# Shaping a nanobody against mouse Bspry

How can one binder satisfy a surface where oily and charged groups lie side by side? This site on mouse B box and SPRY domain-containing protein (Bspry) mixes aromatic rings and small nonpolar side chains with acids and bases. Covering nonpolar surface generally pays, but burying a charge without a partner is costly.

Every structure and effect described here comes from a computer prediction of the interface, not from measurement.

Target sequence: SPLLTQLWAASVLGSLSGVEEVLIDERTVSPLLHLSEDRRTLTFIAKKSKVCSDEPERFDHWPNALAATAFQTGLHAWIVNVKHSCAYKVGVASDQLPRKGSGNDCRLGHNAFSWVFSRYDQEFCFSHNGYHEPLPLLRCPAQLGMLLDLQAGELVFYEPASGTVLHIHRASFPQVLFPVFAVADQLISIVRGPLAT

Starting nanobody: EVQLVESGGGLVQPGGSLRLSCAASGFTFSRYAMSWVRQAPGKGLEWIGRIYSGGNTYYNPSLESLVTISRDNSKNTLYLQMNSLRAEDTATYYCARDRDSWYGDYTEYFDYWGQGTTVTVSS

The two are predicted to dock like this:
Amino acid sequence: SPLLTQLWAASVLGSLSGVEEVLIDERTVSPLLHLSEDRRTLTFIAKKSKVCSDEPERFDHWPNALAATAFQTGLHAWIVNVKHSCAYKVGVASDQLPRKGSGNDCRLGHNAFSWVFSRYDQEFCFSHNGYHEPLPLLRCPAQLGMLLDLQAGELVFYEPASGTVLHIHRASFPQVLFPVFAVADQLISIVRGPLAT
Amino acid sequence: EVQLVESGGGLVQPGGSLRLSCAASGFTFSRYAMSWVRQAPGKGLEWIGRIYSGGNTYYNPSLESLVTISRDNSKNTLYLQMNSLRAEDTATYYCARDRDSWYGDYTEYFDYWGQGTTVTVSS
Repeated sequence: SPLLTQLWAASVLGSLSGVEEVLIDERTVSPLLHLSEDRRTLTFIAKKSKVCSDEPERFDHWPNALAATAFQTGLHAWIVNVKHSCAYKVGVASDQLPRKGSGNDCRLGHNAFSWVFSRYDQEFCFSHNGYHEPLPLLRCPAQLGMLLDLQAGELVFYEPASGTVLHIHRASFPQVLFPVFAVADQLISIVRGPLAT
Repeated sequence: EVQLVESGGGLVQPGGSLRLSCAASGFTFSRYAMSWVRQAPGKGLEWIGRIYSGGNTYYNPSLESLVTISRDNSKNTLYLQMNSLRAEDTATYYCARDRDSWYGDYTEYFDYWGQGTTVTVSS
């Protein structure tokens, strides 16, 4: 139920507050993105950089990046400041997510290896395996929280300011999941641990 | 039916300014992102930028200092203002309805295109 979900999210956020450090793995960052020095901000630069093309882990076409830390068990939460971007995707991806090529296999939400909350303009979706579930949000969130419960097989997207649950996806997740990010205008930033729930 | 009609092209001197218009009909203009694209003679398509339904813009960085995209949702009209024009800006300019493009390499995500208007920058 929505009430039980909100109580669960609030309880988990309180127990996880200040525990999760999520930083971008620089080796994965698309040449269409610039990564800040503190490894929390991805800025879309629209033109591929020739300087950073040599890593096998690097996405070479889509403006994607992965976090450095994988999750295998337990409960995890992180928050992304999305207020500046009208085109982004955030969620989780398997270590099997292909990195090279322009196909759907590397496009977040269009394959079996990625599960993302996405925005384009005023449209919001949850996407996995090529299925795009519209999310009828009345306003654009400034921050987007993710809560991953690997024991329960749940991925929760919520708005940290209100505690409102925006979407819950239930699945049998693969053994290894990374936070995953894409941005196609302006920037998104990983927030250093929640200050309040 | 969806229609996009560009206008405002013509001959302009180097250093000059020009404002292109794109009249939209057959759909709820105010709910769609729109893009401008150009094609110089003998060249491929070059994405100029997009404007989201709420008015936020994002530009090709190589053209950002040259262009401003705006829209008037009450008139169903998209605009491209170009300043400090150079001979290399000679091209056919198109407006397009933008359906989830992430950068210019994916113009297949523009589902409707105008016929284009030609701008010639010449002394």

Numbering is sequential along each chain, not by an antibody scheme. All replacements are in the binder, and the parent sequence is the best design so far.

## 1. N56M and D100W

Q: In CDR2, N56 grazes target C86. In CDR3, D100 makes a salt bridge and a backbone hydrogen bond with target R107. What do N56M and D100W do?

A: Predicted binding is about unchanged, and the parent sequence stays. M56 rests against target C86. As the pose shifts, W100 covers a patch including target A87 and Y88, both of which binder W102 gives up. One tryptophan may simply be taking over part of another's job.

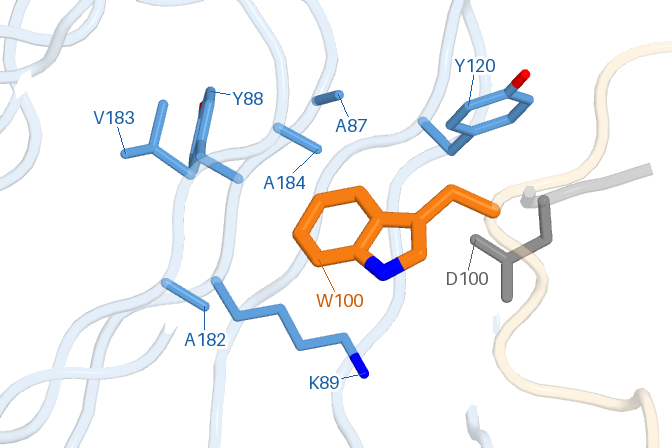
D100W near target A87, Y88, K89 and Y120, with the old side chain gray, the new one orange and target residues blue. Here and below, any dashes link polar atoms that lie close in one sampled model; the text goes by what most predictions agree on, which may be fewer bonds.

## 2. S53T and G54S

Q: In CDR2, S53 hydrogen-bonds to target D121, which G54 only brushes. How do S53T and G54S fare?

A: The design probably scores below the parent sequence and is dropped. Both new residues bond to target D121, but the binder shifts, losing its D98 hydrogen bond to target Y120 and its D100 salt bridge. Those losses may outweigh the local gain.

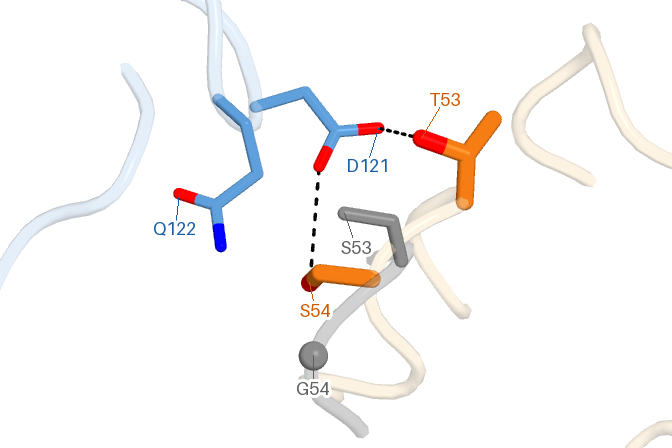
S53T and G54S beside target D121 and Q122.

## 3. A33Y and S53K

Q: A33 in CDR1 lies against target Y120, and its backbone joins binder S53 in bonding to target D121. What follows from A33Y and S53K?

A: The pair is predicted to weaken binding greatly and is discarded. No reliable pose emerges, so new contacts are unknown. Crowding by larger side chains is plausible, but neither can be blamed alone.

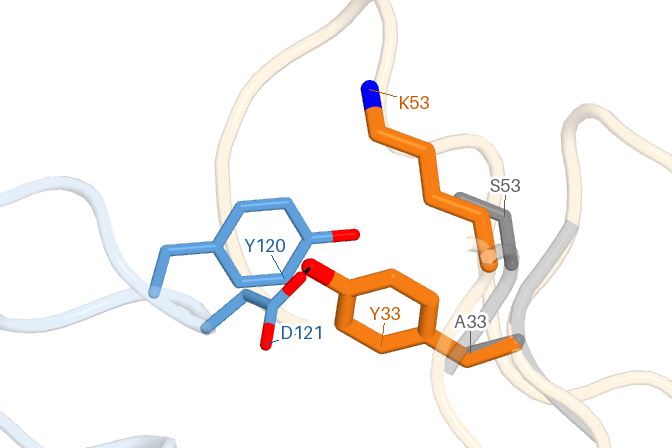
A33Y and S53K near target Y120 and D121, with the old binder laid onto the new pose.

## 4. S101E and G104P

Q: In CDR3, S101 skims target Y120 and G104 has no lasting contact. What about S101E with G104P?

A: Together they are predicted to strengthen binding greatly, giving a new parent sequence. E101 forms salt bridges with target K89 and R107 and a hydrogen bond with target H110, although binder D100 loses its bridge. P104 lies against target H61 and W62. Charge pairing and proline's contact with aromatic rings may both contribute.

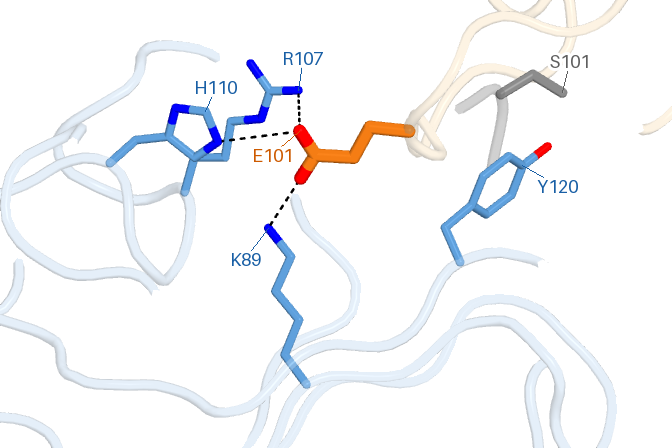
S101E among target K89, R107, H110 and Y120, with the old binder laid onto the new pose.

## 5. D100E, E101G, P104D, D105L and Y106S

Q: E101 holds the target's basic patch, and P104 touches target H61 and W62. D100 grazes target Y120, Y106 grazes target A46, and D105 has no regular partner. What happens with D100E, E101G, P104D, D105L and Y106S?

A: The calculation favors this design, which becomes the parent sequence. In a shifted pose, E100 pairs with target K89, the G101 backbone bonds to target Y120, and D104 touches target W62. L105 and S106 find no steady partner. The longer acid at 100 may take over the role of E101, though no replacement is tested alone.

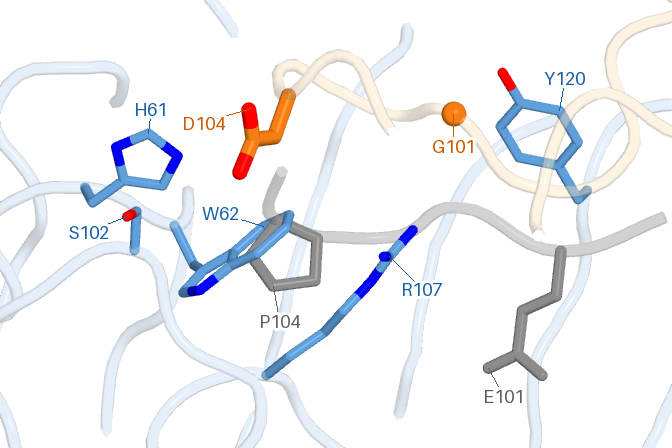
P104D and E101G near target H61, W62, R107 and Y120, with the old binder laid onto the new pose.

## 6. G101T

Q: G101 bonds through its backbone to target Y120. What does G101T do?

A: It is predicted to destabilize the complex, so glycine stays. T101 loses that bond and scarcely reaches target Y120, and binder R99 loses its salt bridge to target E123. A branched side chain may not suit the loop's present conformation.

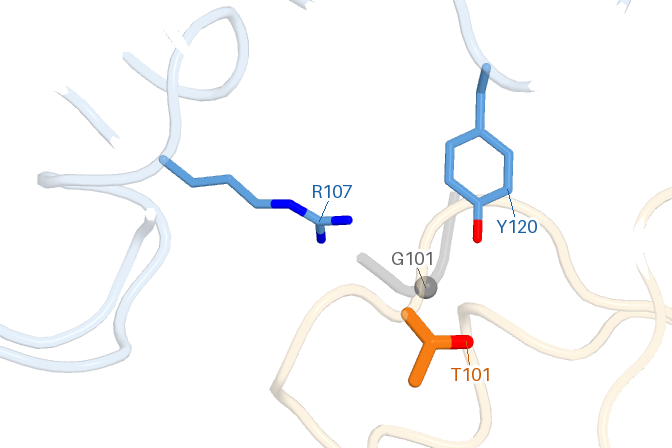
G101T near target R107 and Y120.

## 7. Y103L, L105D and F110M

Q: Y103 rests against target L32 and A46, while L105 and F110, also in CDR3, make no consistent contact. Where do Y103L, L105D and F110M lead?

A: The design scores far below the parent sequence and is set aside. L103 touches target L32, F44 and P63, while binder Y52 loses contacts with target A184 and D185. A loosened CDR2 may contribute, but the responsible replacement is unclear.

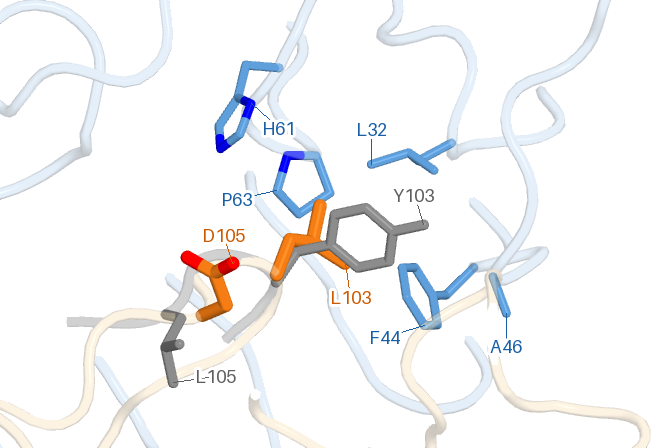
Y103L and L105D with target L32, F44, A46, H61 and P63.

## 8. Y103L, D104F and T107P

Q: Y103 again starts against target L32 and A46. D104 touches target W62, and binder T107 has no steady partner. How do Y103L, D104F and T107P compare?

A: They score about level with the parent sequence, which stays. L103 meets target F44, and F104 finds no lasting contact. Binder L105 now covers target H61 and W62, so gains and losses may cancel.

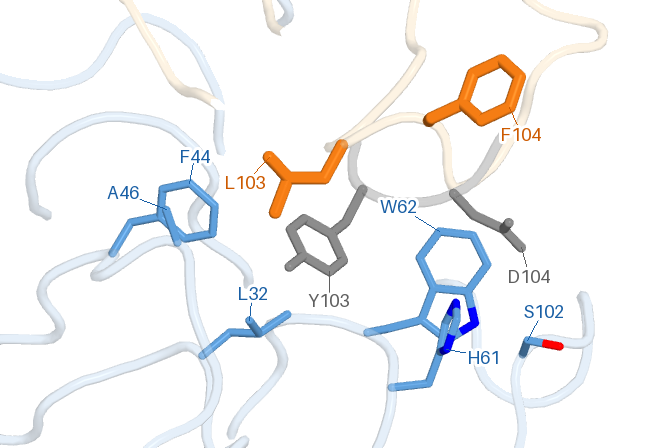
Y103L and D104F near target L32, F44, A46, H61 and W62.

## 9. Y103I, D104F, F110M and Y112V

Q: Y103 and D104 start with those same contacts, while F110 and Y112 have no stable ones. What of Y103I, D104F, F110M and Y112V?

A: This combination is disfavored by the calculation and is not kept. I103 lies against target H61, W62 and P63, and F104 against target F44 and A46. However, binder E100 loses its salt bridge to target K89, which may cost more than the packing returns.

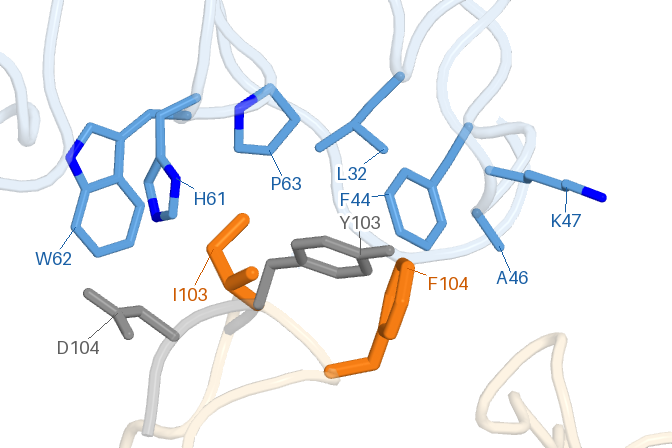
Y103I and D104F near target F44, A46, H61, W62 and P63.

## 10. Y103I, D104F and T107P

Q: With Y103 still against target L32 and A46, D104 against target W62 and T107 unengaged, what do Y103I, D104F and T107P bring?

A: They are predicted to stabilize the complex, and all enter the parent sequence. I103 nestles among target F44, H61, W62 and P63, while F104 covers target L32 and H61.

Design 8 differs only by its leucine at 103, so isoleucine's shape appears to fit better here. Design 9 shows that I103 and F104 do not guarantee a gain. P107 makes no steady contact but may help set the loop's shape.

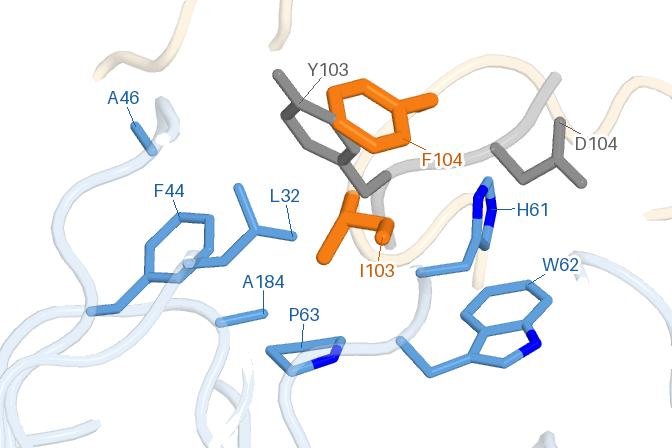
Y103I and D104F among target L32, F44, H61, W62 and P63.

## 11. Y52T, D98M and E100M

Q: Y52 in CDR2 spans target C86, A87, Y120, D121 and D185 and bonds to the target A184 backbone. D98 bonds to target Y120, and E100 engages target K89, R107 and H110. What results from Y52T, D98M and E100M?

A: The calculation strongly disfavors the design, and it is dropped. No dependable pose is found. Removing a broad aromatic contact and two acids at once probably strips away key anchors, though their shares cannot be separated.

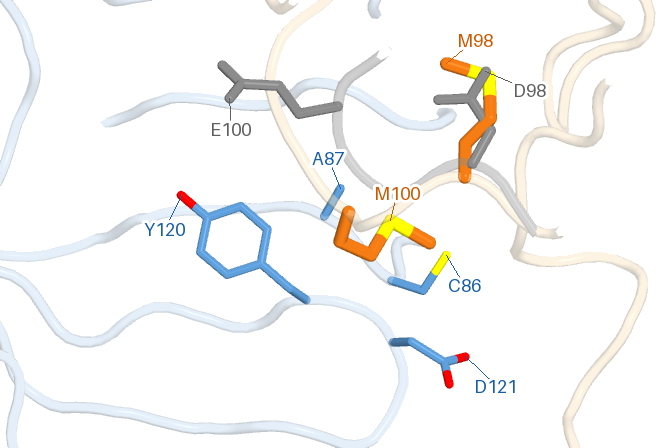
E100M and D98M with target C86, A87, Y120 and D121, with the old binder laid onto the new pose.

## 12. L105D, F110M and Y112V

Q: L105, F110 and Y112 in CDR3 have no persistent target contact. Do L105D, F110M and Y112V matter?

A: Predicted binding hardly changes, and the parent sequence stands. The new side chains also stay off the target, which may explain the tolerance. A salt bridge appears between binder E64 and target K47 without evident benefit.

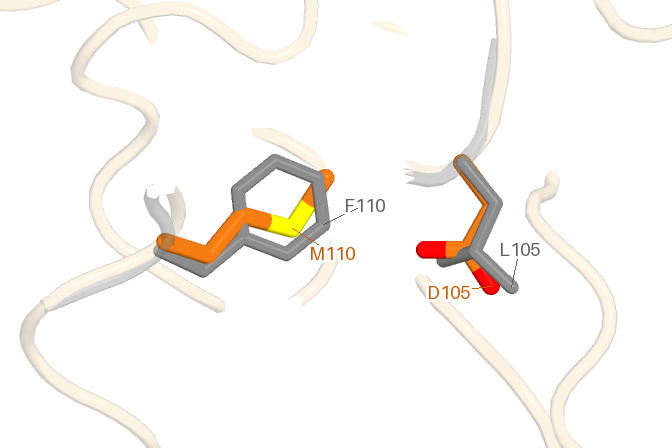
L105D and F110M, with no target residue close enough to draw.

## 13. R99I

Q: R99 in CDR3 lies against target E123 and forms a salt bridge with it. What does R99I do?

A: It is predicted to weaken binding, so arginine stays. I99 only brushes target Y120, and binder E100 loses hydrogen bonds to target R107 and H110. Binder R31 pairs with target E123 instead, apparently without making up the loss. Arginine may both supply a charge and help position its neighbor.

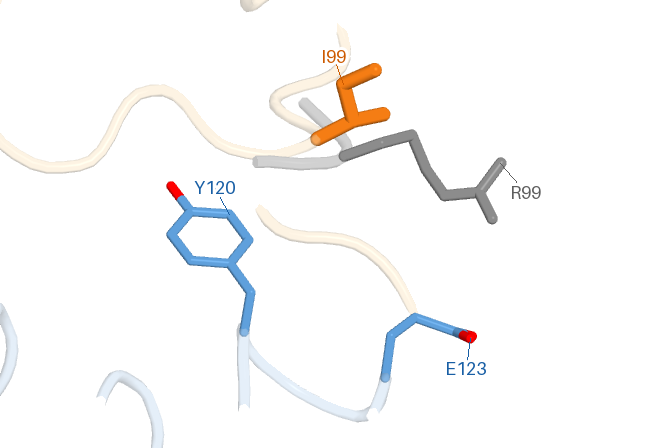
R99I near target Y120 and E123.

## 14. I103L, F104Y and L105D

Q: I103 touches target F44, H61, W62 and P63, F104 touches target L32 and H61, and L105 has no steady partner. How do I103L, F104Y and L105D fare?

A: They are predicted to destabilize the complex greatly and are not kept. L103 loses target F44, Y104 moves onto target F44 and A46, and D105 grazes target H61. The pose shifts, and binder A33 lets go of target D121. Because design 12 tolerates L105D, suspicion falls mainly on the replacements at 103 and 104.

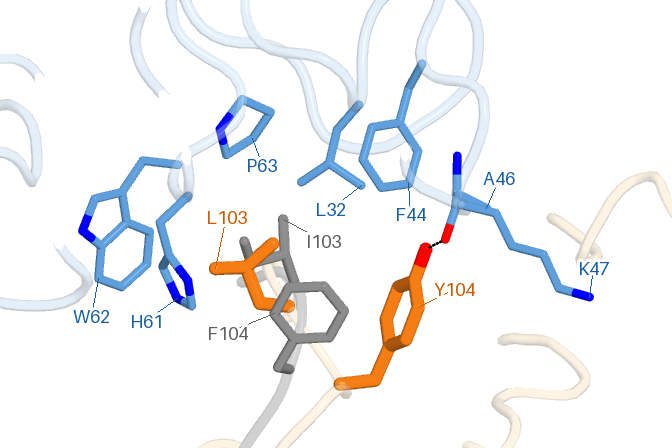
I103L and F104Y near target L32, F44, A46, H61, W62 and P63.

## What this target wants

Design 10 is the best overall and scores far above the start. Its net replacements, all in CDR3, are D100E, S101G, Y103I, G104F, D105L, Y106S and T107P.

Final nanobody: EVQLVESGGGLVQPGGSLRLSCAASGFTFSRYAMSWVRQAPGKGLEWIGRIYSGGNTYYNPSLESLVTISRDNSKNTLYLQMNSLRAEDTATYYCARDREGWIFLSPEYFDYWGQGTTVTVSS

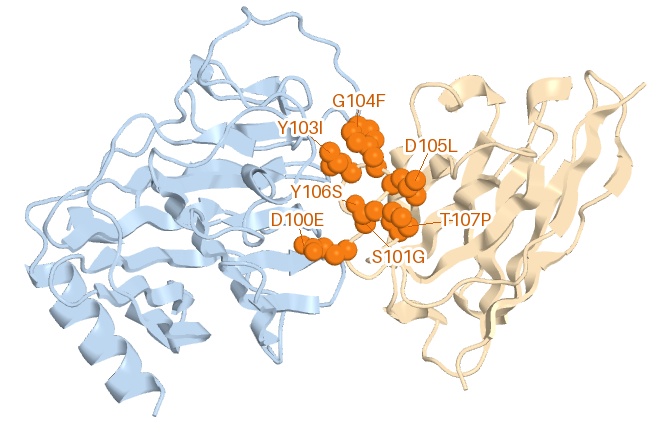
The final complex, with the target pale blue, the binder pale orange and side chains that differ from the start as orange spheres.

The predictions favor a binder that matches each patch separately. On the polar side, that means an acid at 100 facing target K89, R107 and H110, arginine at 99 facing target E123, and D98 and G101 hydrogen-bonding to target Y120. Small residues at 33 and 53 sit by target D121, alongside the broad ring of binder Y52.

On the nonpolar side, the favored binder rests W102 on the surface around target A87, Y88 and A182. Isoleucine at 103 and phenylalanine at 104, accompanied by proline at 107, cover target L32, F44 and H61 to P63. Binder positions 105, 110 and 112 appear tolerant in this setting.

The predictions disfavor threonine at 101, isoleucine at 99, bulk at both 33 and 53, and removing Y52, D98 and E100 together. They also caution against assuming that similar side chains are interchangeable at 103 and 104, where a new local contact can come with losses elsewhere.